The starting design is a 91-residue minibinder that lays a face of beta strands and one loop against a MoaD/ThiS family protein from a Candidatus Bathyarchaeota archaeon. All structures and outcomes here are computed, not measured, and real binding may differ.

Target sequence: MLIIDRSVGSLRLKVKVNTYGFIAQKLGSRLEVEIEDKSTVKDLMGKLSERIKGFDLTQEIILVNGRAVKSDYLLNEGDEVTIMPAIVGG

Starting binder: GRFRLDDNVLRLYEIYLPLDGKLREFEAVILLFDDDYHKAALYLKDNPAASSQASMHVRMESEDTVTARVQLMKDGKYINEPQTFTFTRIR

Co-folded model of the target and the binder:
């Protein structure tokens, strides 16, 4: 008999995602996303990209709690992720 | 305008550009990880979901002064003359 203690917390994290521009038009400006524990920014972007037919969001501006991060950043419960379409400029 | 630099995230405030016959307030975010070019976003302060196209060239003049030349685009064409803005540091 295998007993799993669910009170240690979920194997999932909830993150707040704020989106801009065309991303907001497709996904909504604000959403709460549930992801597996120990998920990275890359994992989150992959999950969101599935909602928009494989559009690669990793080329956009991605901030976590107001800071620029690498794709391997480990997300924490309650992290606020901001995704903005990048413009081509100088 | 005013700017704030936290780590490598440059935020520009009080950018006023004519759009649809009115002066509208924009804000910008620029990532400074690559000195040879930057990723930037420009958006309306009161409607960030509205899509904006633009060219933007940003220069750090000093620790306390940033300049940017901004020109809005629509459907692949520039819709305004380019404008240059000067920003002073918050704090």

Binder V29, A41 and Y43 gather around target M84, binder L31 and K39 cover target I61, and binder A40, L42 and M56 meet target I87, with A40 also pairing backbone to backbone. On strand 2, binder V9 rests against target R67 and A68, and R11 hydrogen bonds to the backbone of target G66. The binder's loop residues P48 and A49 reach target Y20, G21 and Q25.

## Round 1: positions 49 and 58

What A to L at position 49 and V to N at position 58 produce is essentially unaltered predicted binding. In the loop, leucine lies against target A24, but alanine's backbone hydrogen bond to target Q25 is lost, possibly an even trade. Position 58 makes no lasting target contact either way. The starting design remains the baseline.

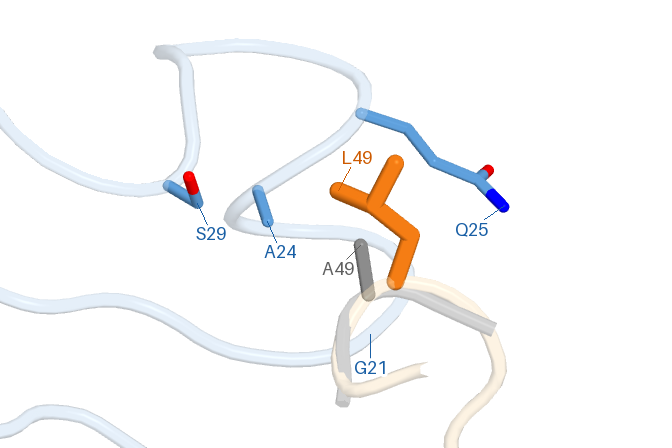
A to L at position 49, with the old side chain gray, the new one orange, and target G21, A24, Q25 and S29 blue. In every panel, a dashed line is a polar contact in that particular model; the text goes by what most predictions agree on, which may be fewer bonds.

## Round 2: positions 11 and 50

The read on R to G at position 11 with A to Q at position 50: probably a large loss in predicted affinity. The variant cannot be placed reliably on the target. Glycine has no side chain to reach the target G66 backbone as arginine does, a plausible cause, though the loop edit beside target G21 may contribute.

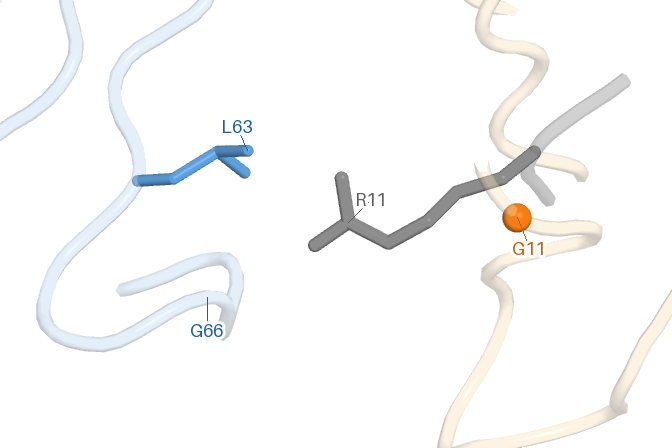
R to G at position 11, overlaid on the baseline pose, with target L63 and G66.

## Round 3: position 9

V to N at position 9 on the binder: predicted binding down against the baseline. Valine sits against target R67 and A68, whereas asparagine only grazes that patch. Binder N8 and F33 pick up contacts with target A68 and V69, but these apparently cannot make up for losing a compact nonpolar side chain.

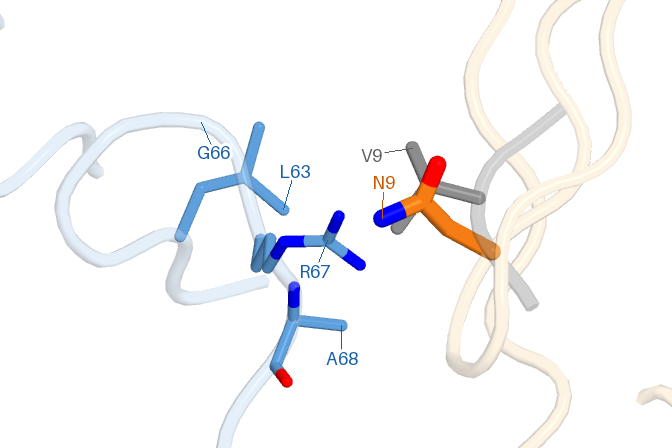
V to N at position 9, with target L63, G66, R67 and A68.

## Round 4: positions 37 and 42

Together, Y to Q at position 37 and L to K at position 42 produce much weaker predicted binding. No dependable complex emerges. Both sit on strand 5, where Y37 has no stable target partner and L42 touches target I87. A charge beside that hydrophobic residue is the likelier problem, although the edits are not separated.

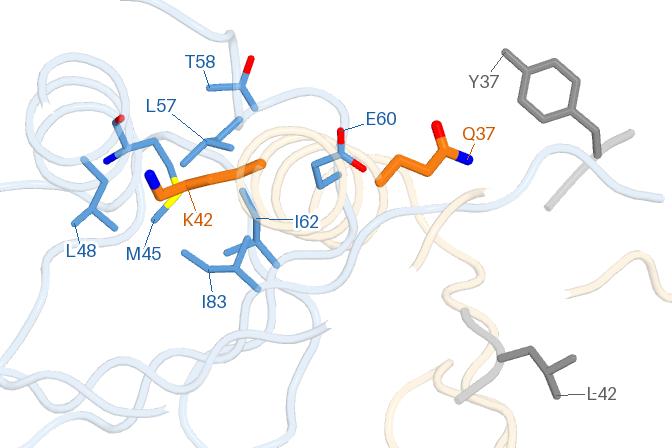
Y to Q at position 37 and L to K at position 42, overlaid on the baseline pose, with target residues including T58, E60 and I62.

## Round 5: positions 38 and 52

For H to F at position 38 with S to N at position 52, the expectation is a steep drop in affinity. The binder's placement becomes uncertain. In the baseline, H38 only brushes target G90 and S52 holds no steady contact, so the contacts do not explain a loss this large.

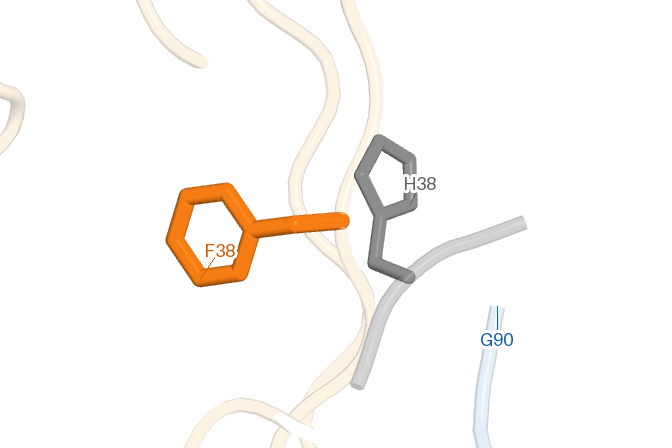
H to F at position 38, overlaid on the baseline pose, with target G90.

## Round 6: positions 9 and 40

V to W at position 9 and A to L at position 40: modelled binding far below the baseline. The variant has no trustworthy pose. Both edits add bulk where a small residue already meets the target, V9 at target R67 and A68, and A40 at its backbone pairing with target I87. Crowding at either site could push the chains apart.

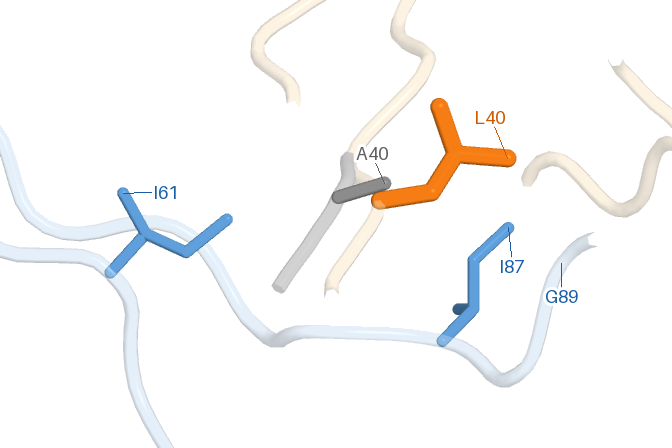
A to L at position 40, with target I61, I87 and G89.

## Round 7: positions 16 and 38

What Y to P at position 16 and H to S at position 38 yield is about the same predicted binding. Position 16, on strand 3, stays out of the interface, and serine gives up only histidine's faint touch on target G90. That touch seems dispensable here. Neither edit is kept.

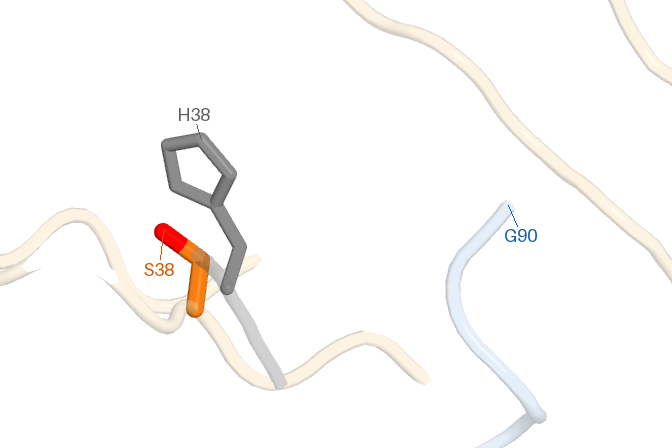
H to S at position 38, with target G90.

## Round 8: positions 41 and 42

The read on A to R at position 41 with L to D at position 42: likely a severe loss in computed affinity. No convincing bound arrangement is found. The original residues lie against target M84 and I87 respectively, and burying charges on those nonpolar side chains is probably costly. Either edit could be responsible.

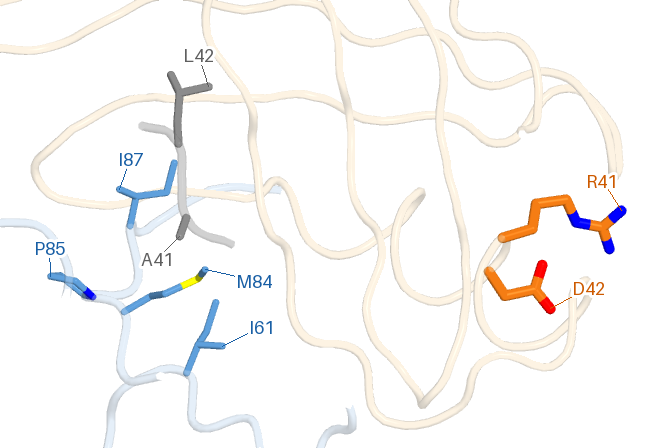
A to R at position 41 and L to D at position 42, overlaid on the baseline pose, with target I61, M84, P85 and I87.

## Round 9: position 9

V to K at position 9 on the binder: predicted binding sharply down from the baseline. This edit alone leaves the docking unresolved. Lysine puts a long, positive side chain where valine meets target R67 and A68, so both crowding and repulsion from the arginine are plausible.

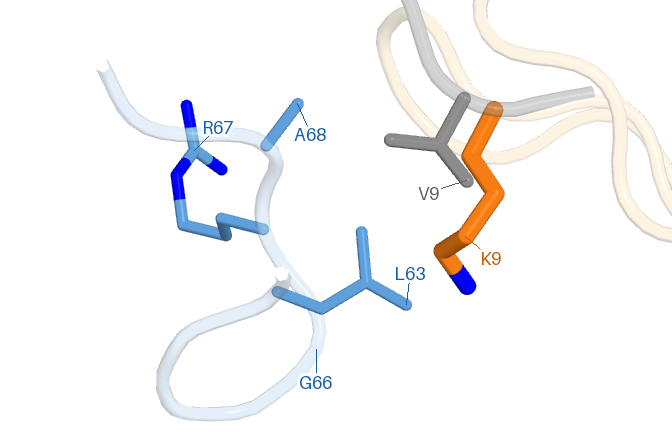
V to K at position 9, with target L63, G66, R67 and A68.

## Round 10: positions 31 and 36

L to V at position 31 and D to G at position 36 produce tighter predicted binding. On strand 4, valine keeps leucine's contact with target I61 and adds target A68, and its branched shape generally suits a strand. Position 36 has no regular target contact before or after, but glycine could help indirectly, so the credit belongs to the pair. Both enter the baseline.

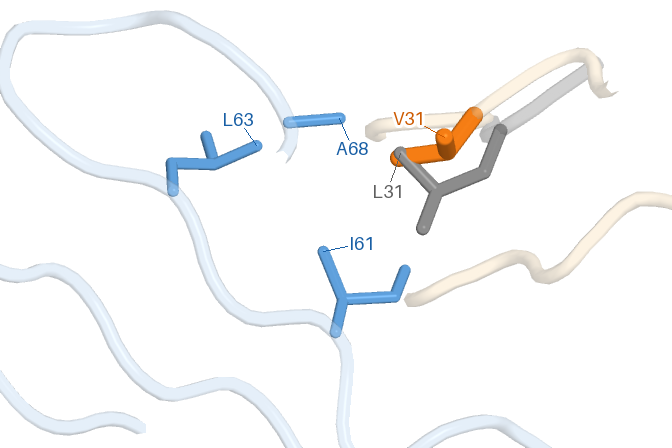
L to V at position 31, with target I61, L63 and A68.

## Round 11: positions 29 and 56

For V to I at position 29 with M to Q at position 56, the expectation is no real difference in affinity. Isoleucine covers target M84 as valine does. Glutamine loses methionine's now light contact with target I87 and G90, while binder Y37, H38 and Q53 engage the same target tail, perhaps compensating. The baseline stands.

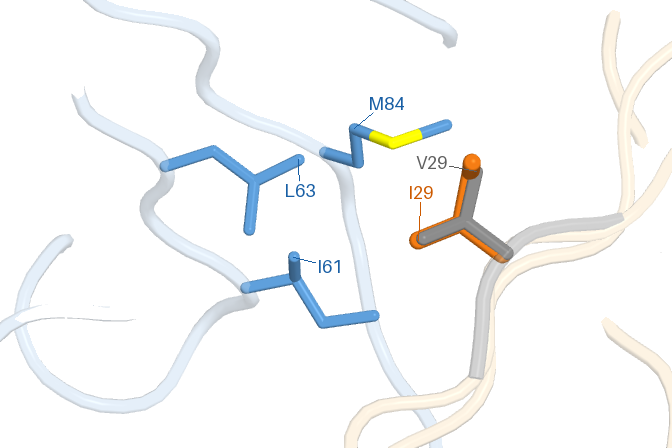
V to I at position 29, with target I61, L63 and M84.

## Round 12: position 37

Y to S at position 37 on the binder: modelled binding up on the baseline. Neither residue contacts the target consistently. Nearby, binder K39 moves a hydrogen bond from the backbone of target E60 to that of Q59, which suggests a small adjustment but does not clearly explain the gain. S37 is carried forward.

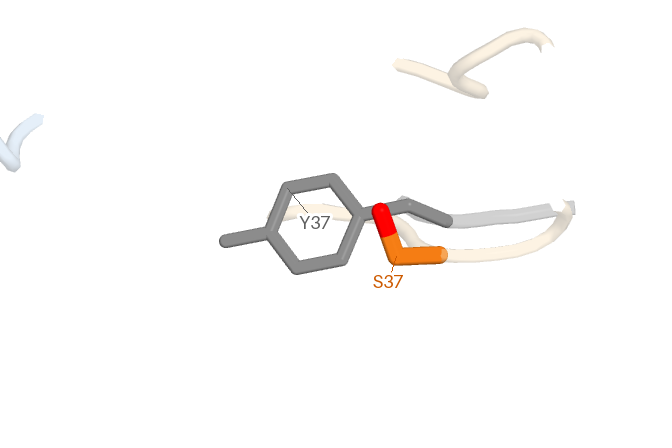
Y to S at position 37, with no target residue near enough to draw.

## Round 13: positions 9 and 57

What V to F at position 9 and H to L at position 57 produce is far weaker predicted binding. The complex is no longer well defined. In this baseline V9 only skims target L63, G66 and A68, yet an aromatic ring may not fit there. Replacing H57, which rests on target G90, could also matter.

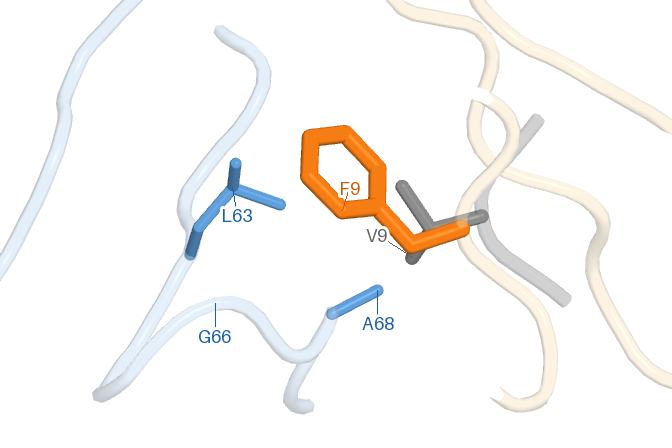
V to F at position 9, with target L63, G66 and A68.

## Round 14: positions 39 and 54

The read on K to H at position 39 with A to I at position 54: probably a large fall in predicted affinity. Histidine still meets target I61 and adds V88, but lacks lysine's hydrogen bond to the target Q59 backbone. Isoleucine presses on target I87, which alanine only grazes. The added packing may be worth less than lysine's long polar reach, though neither edit is tested alone.

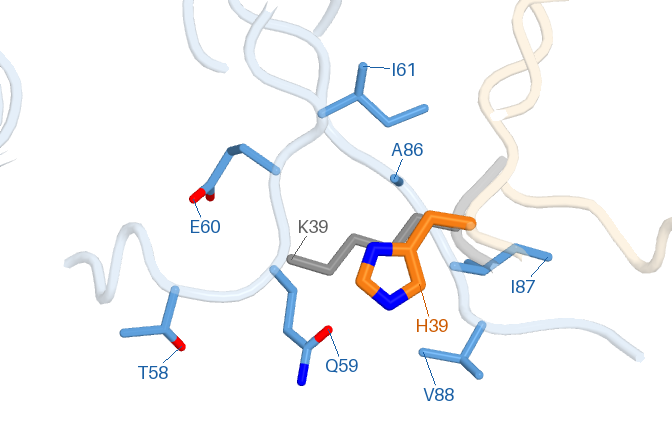
K to H at position 39, with target residues including Q59, E60, I61 and V88.

## Round 15: position 7

D to E at position 7 on the binder: computed binding level with the baseline. Either acidic loop residue makes only glancing contact with target R67, so the extra length brings no evident salt bridge. D7 stays.

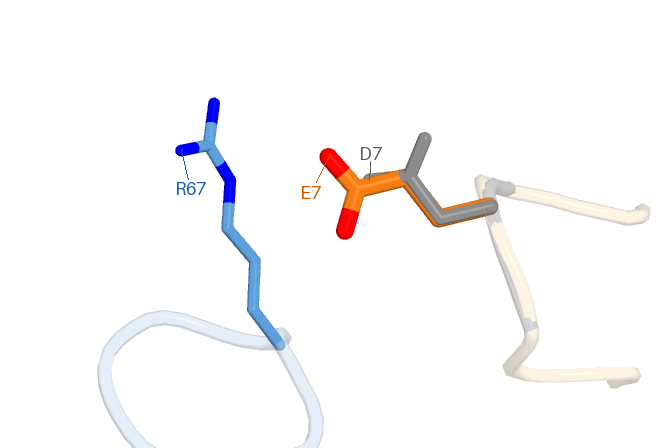
D to E at position 7, with target R67.

## Round 16: positions 11 and 49

R to G at position 11 and A to L at position 49 give much weaker predicted binding. Leucine adds contact with target A24 and keeps the backbone bond to Q25. Glycine loses the bond to target G66, and binder K39 lets go of target Q59. Given rounds 1 and 2, the missing arginine is the stronger suspect, though it is never removed on its own.

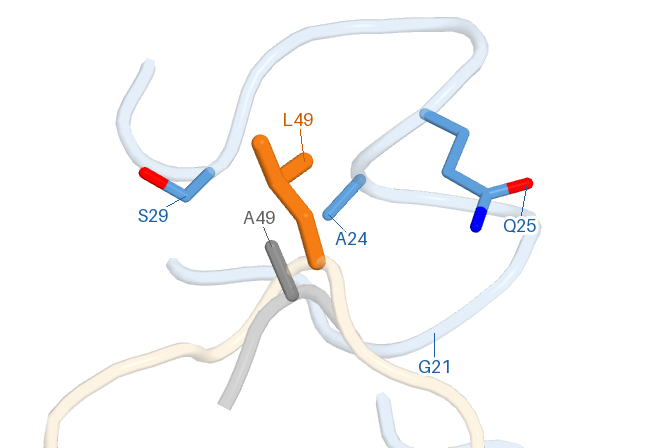
A to L at position 49, with target G21, A24, Q25 and S29.

## Round 17: positions 51 and 52

For S to E at position 51 with S to V at position 52, the expectation is a gain in affinity. Direct contacts remain faint: glutamate brushes only target Q25, where serine also skims G21 and F22, and position 52 still grazes target I87. Elsewhere, binder A54 gains a backbone pairing with target V88, and K39 returns from target Q59 to E60. Valine may steady strand 6 beside the target's tail, but its share is unknown. Both edits are kept.

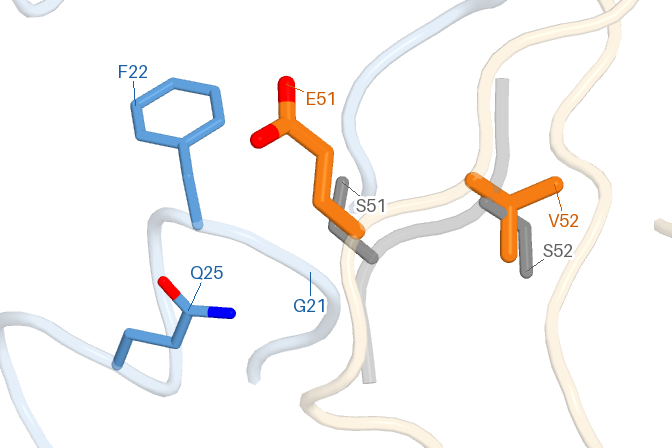
S to E at position 51 and S to V at position 52, with target G21, F22 and Q25.

## The best design and what the target wants

The round 17 design is best overall, with predicted binding far better than the start and a confidently modelled interface. It carries V31, G36, S37, E51 and V52.

Final binder: GRFRLDDNVLRLYEIYLPLDGKLREFEAVIVLFDDGSHKAALYLKDNPAAEVQASMHVRMESEDTVTARVQLMKDGKYINEPQTFTFTRIR

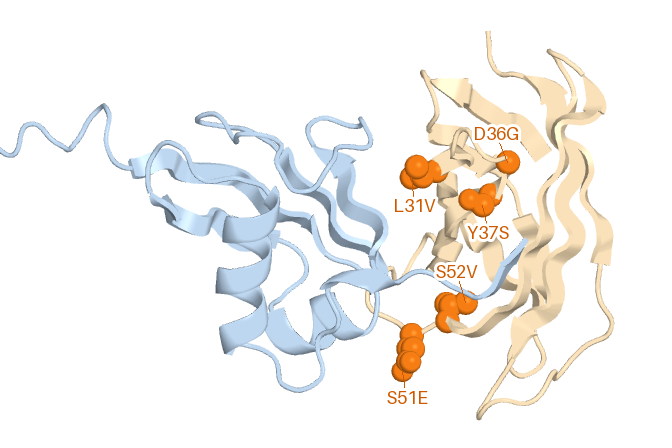
The whole final complex, with the target pale blue, the binder pale orange and side chains that differ from the start as orange spheres.

The predictions favor a nonpolar center of mostly compact side chains: binder V29 and A41 on target M84, V31 on target I61 and A68, and the ring of Y43 across target Y20 and M84. Hydrogen bonds surround it. The long, basic side chains of binder R11 and K39 reach the target backbone at G66 and E60. The binder's own backbone holds target I87, V88 and G90 through A40, A54 and M56, and target G21 and Q25 through P48 and A49.

They also favor keeping valine at binder position 9, even though its contact becomes light. Polar or positive replacements there lower predicted binding, and both variants with an aromatic one fare poorly. Paired edits further suggest avoiding charge at positions 41 and 42, bulk at position 40, and removal of R11 or K39. Extra contacts alone do not guarantee a better prediction, while a residue with none, such as the small S37, can improve it.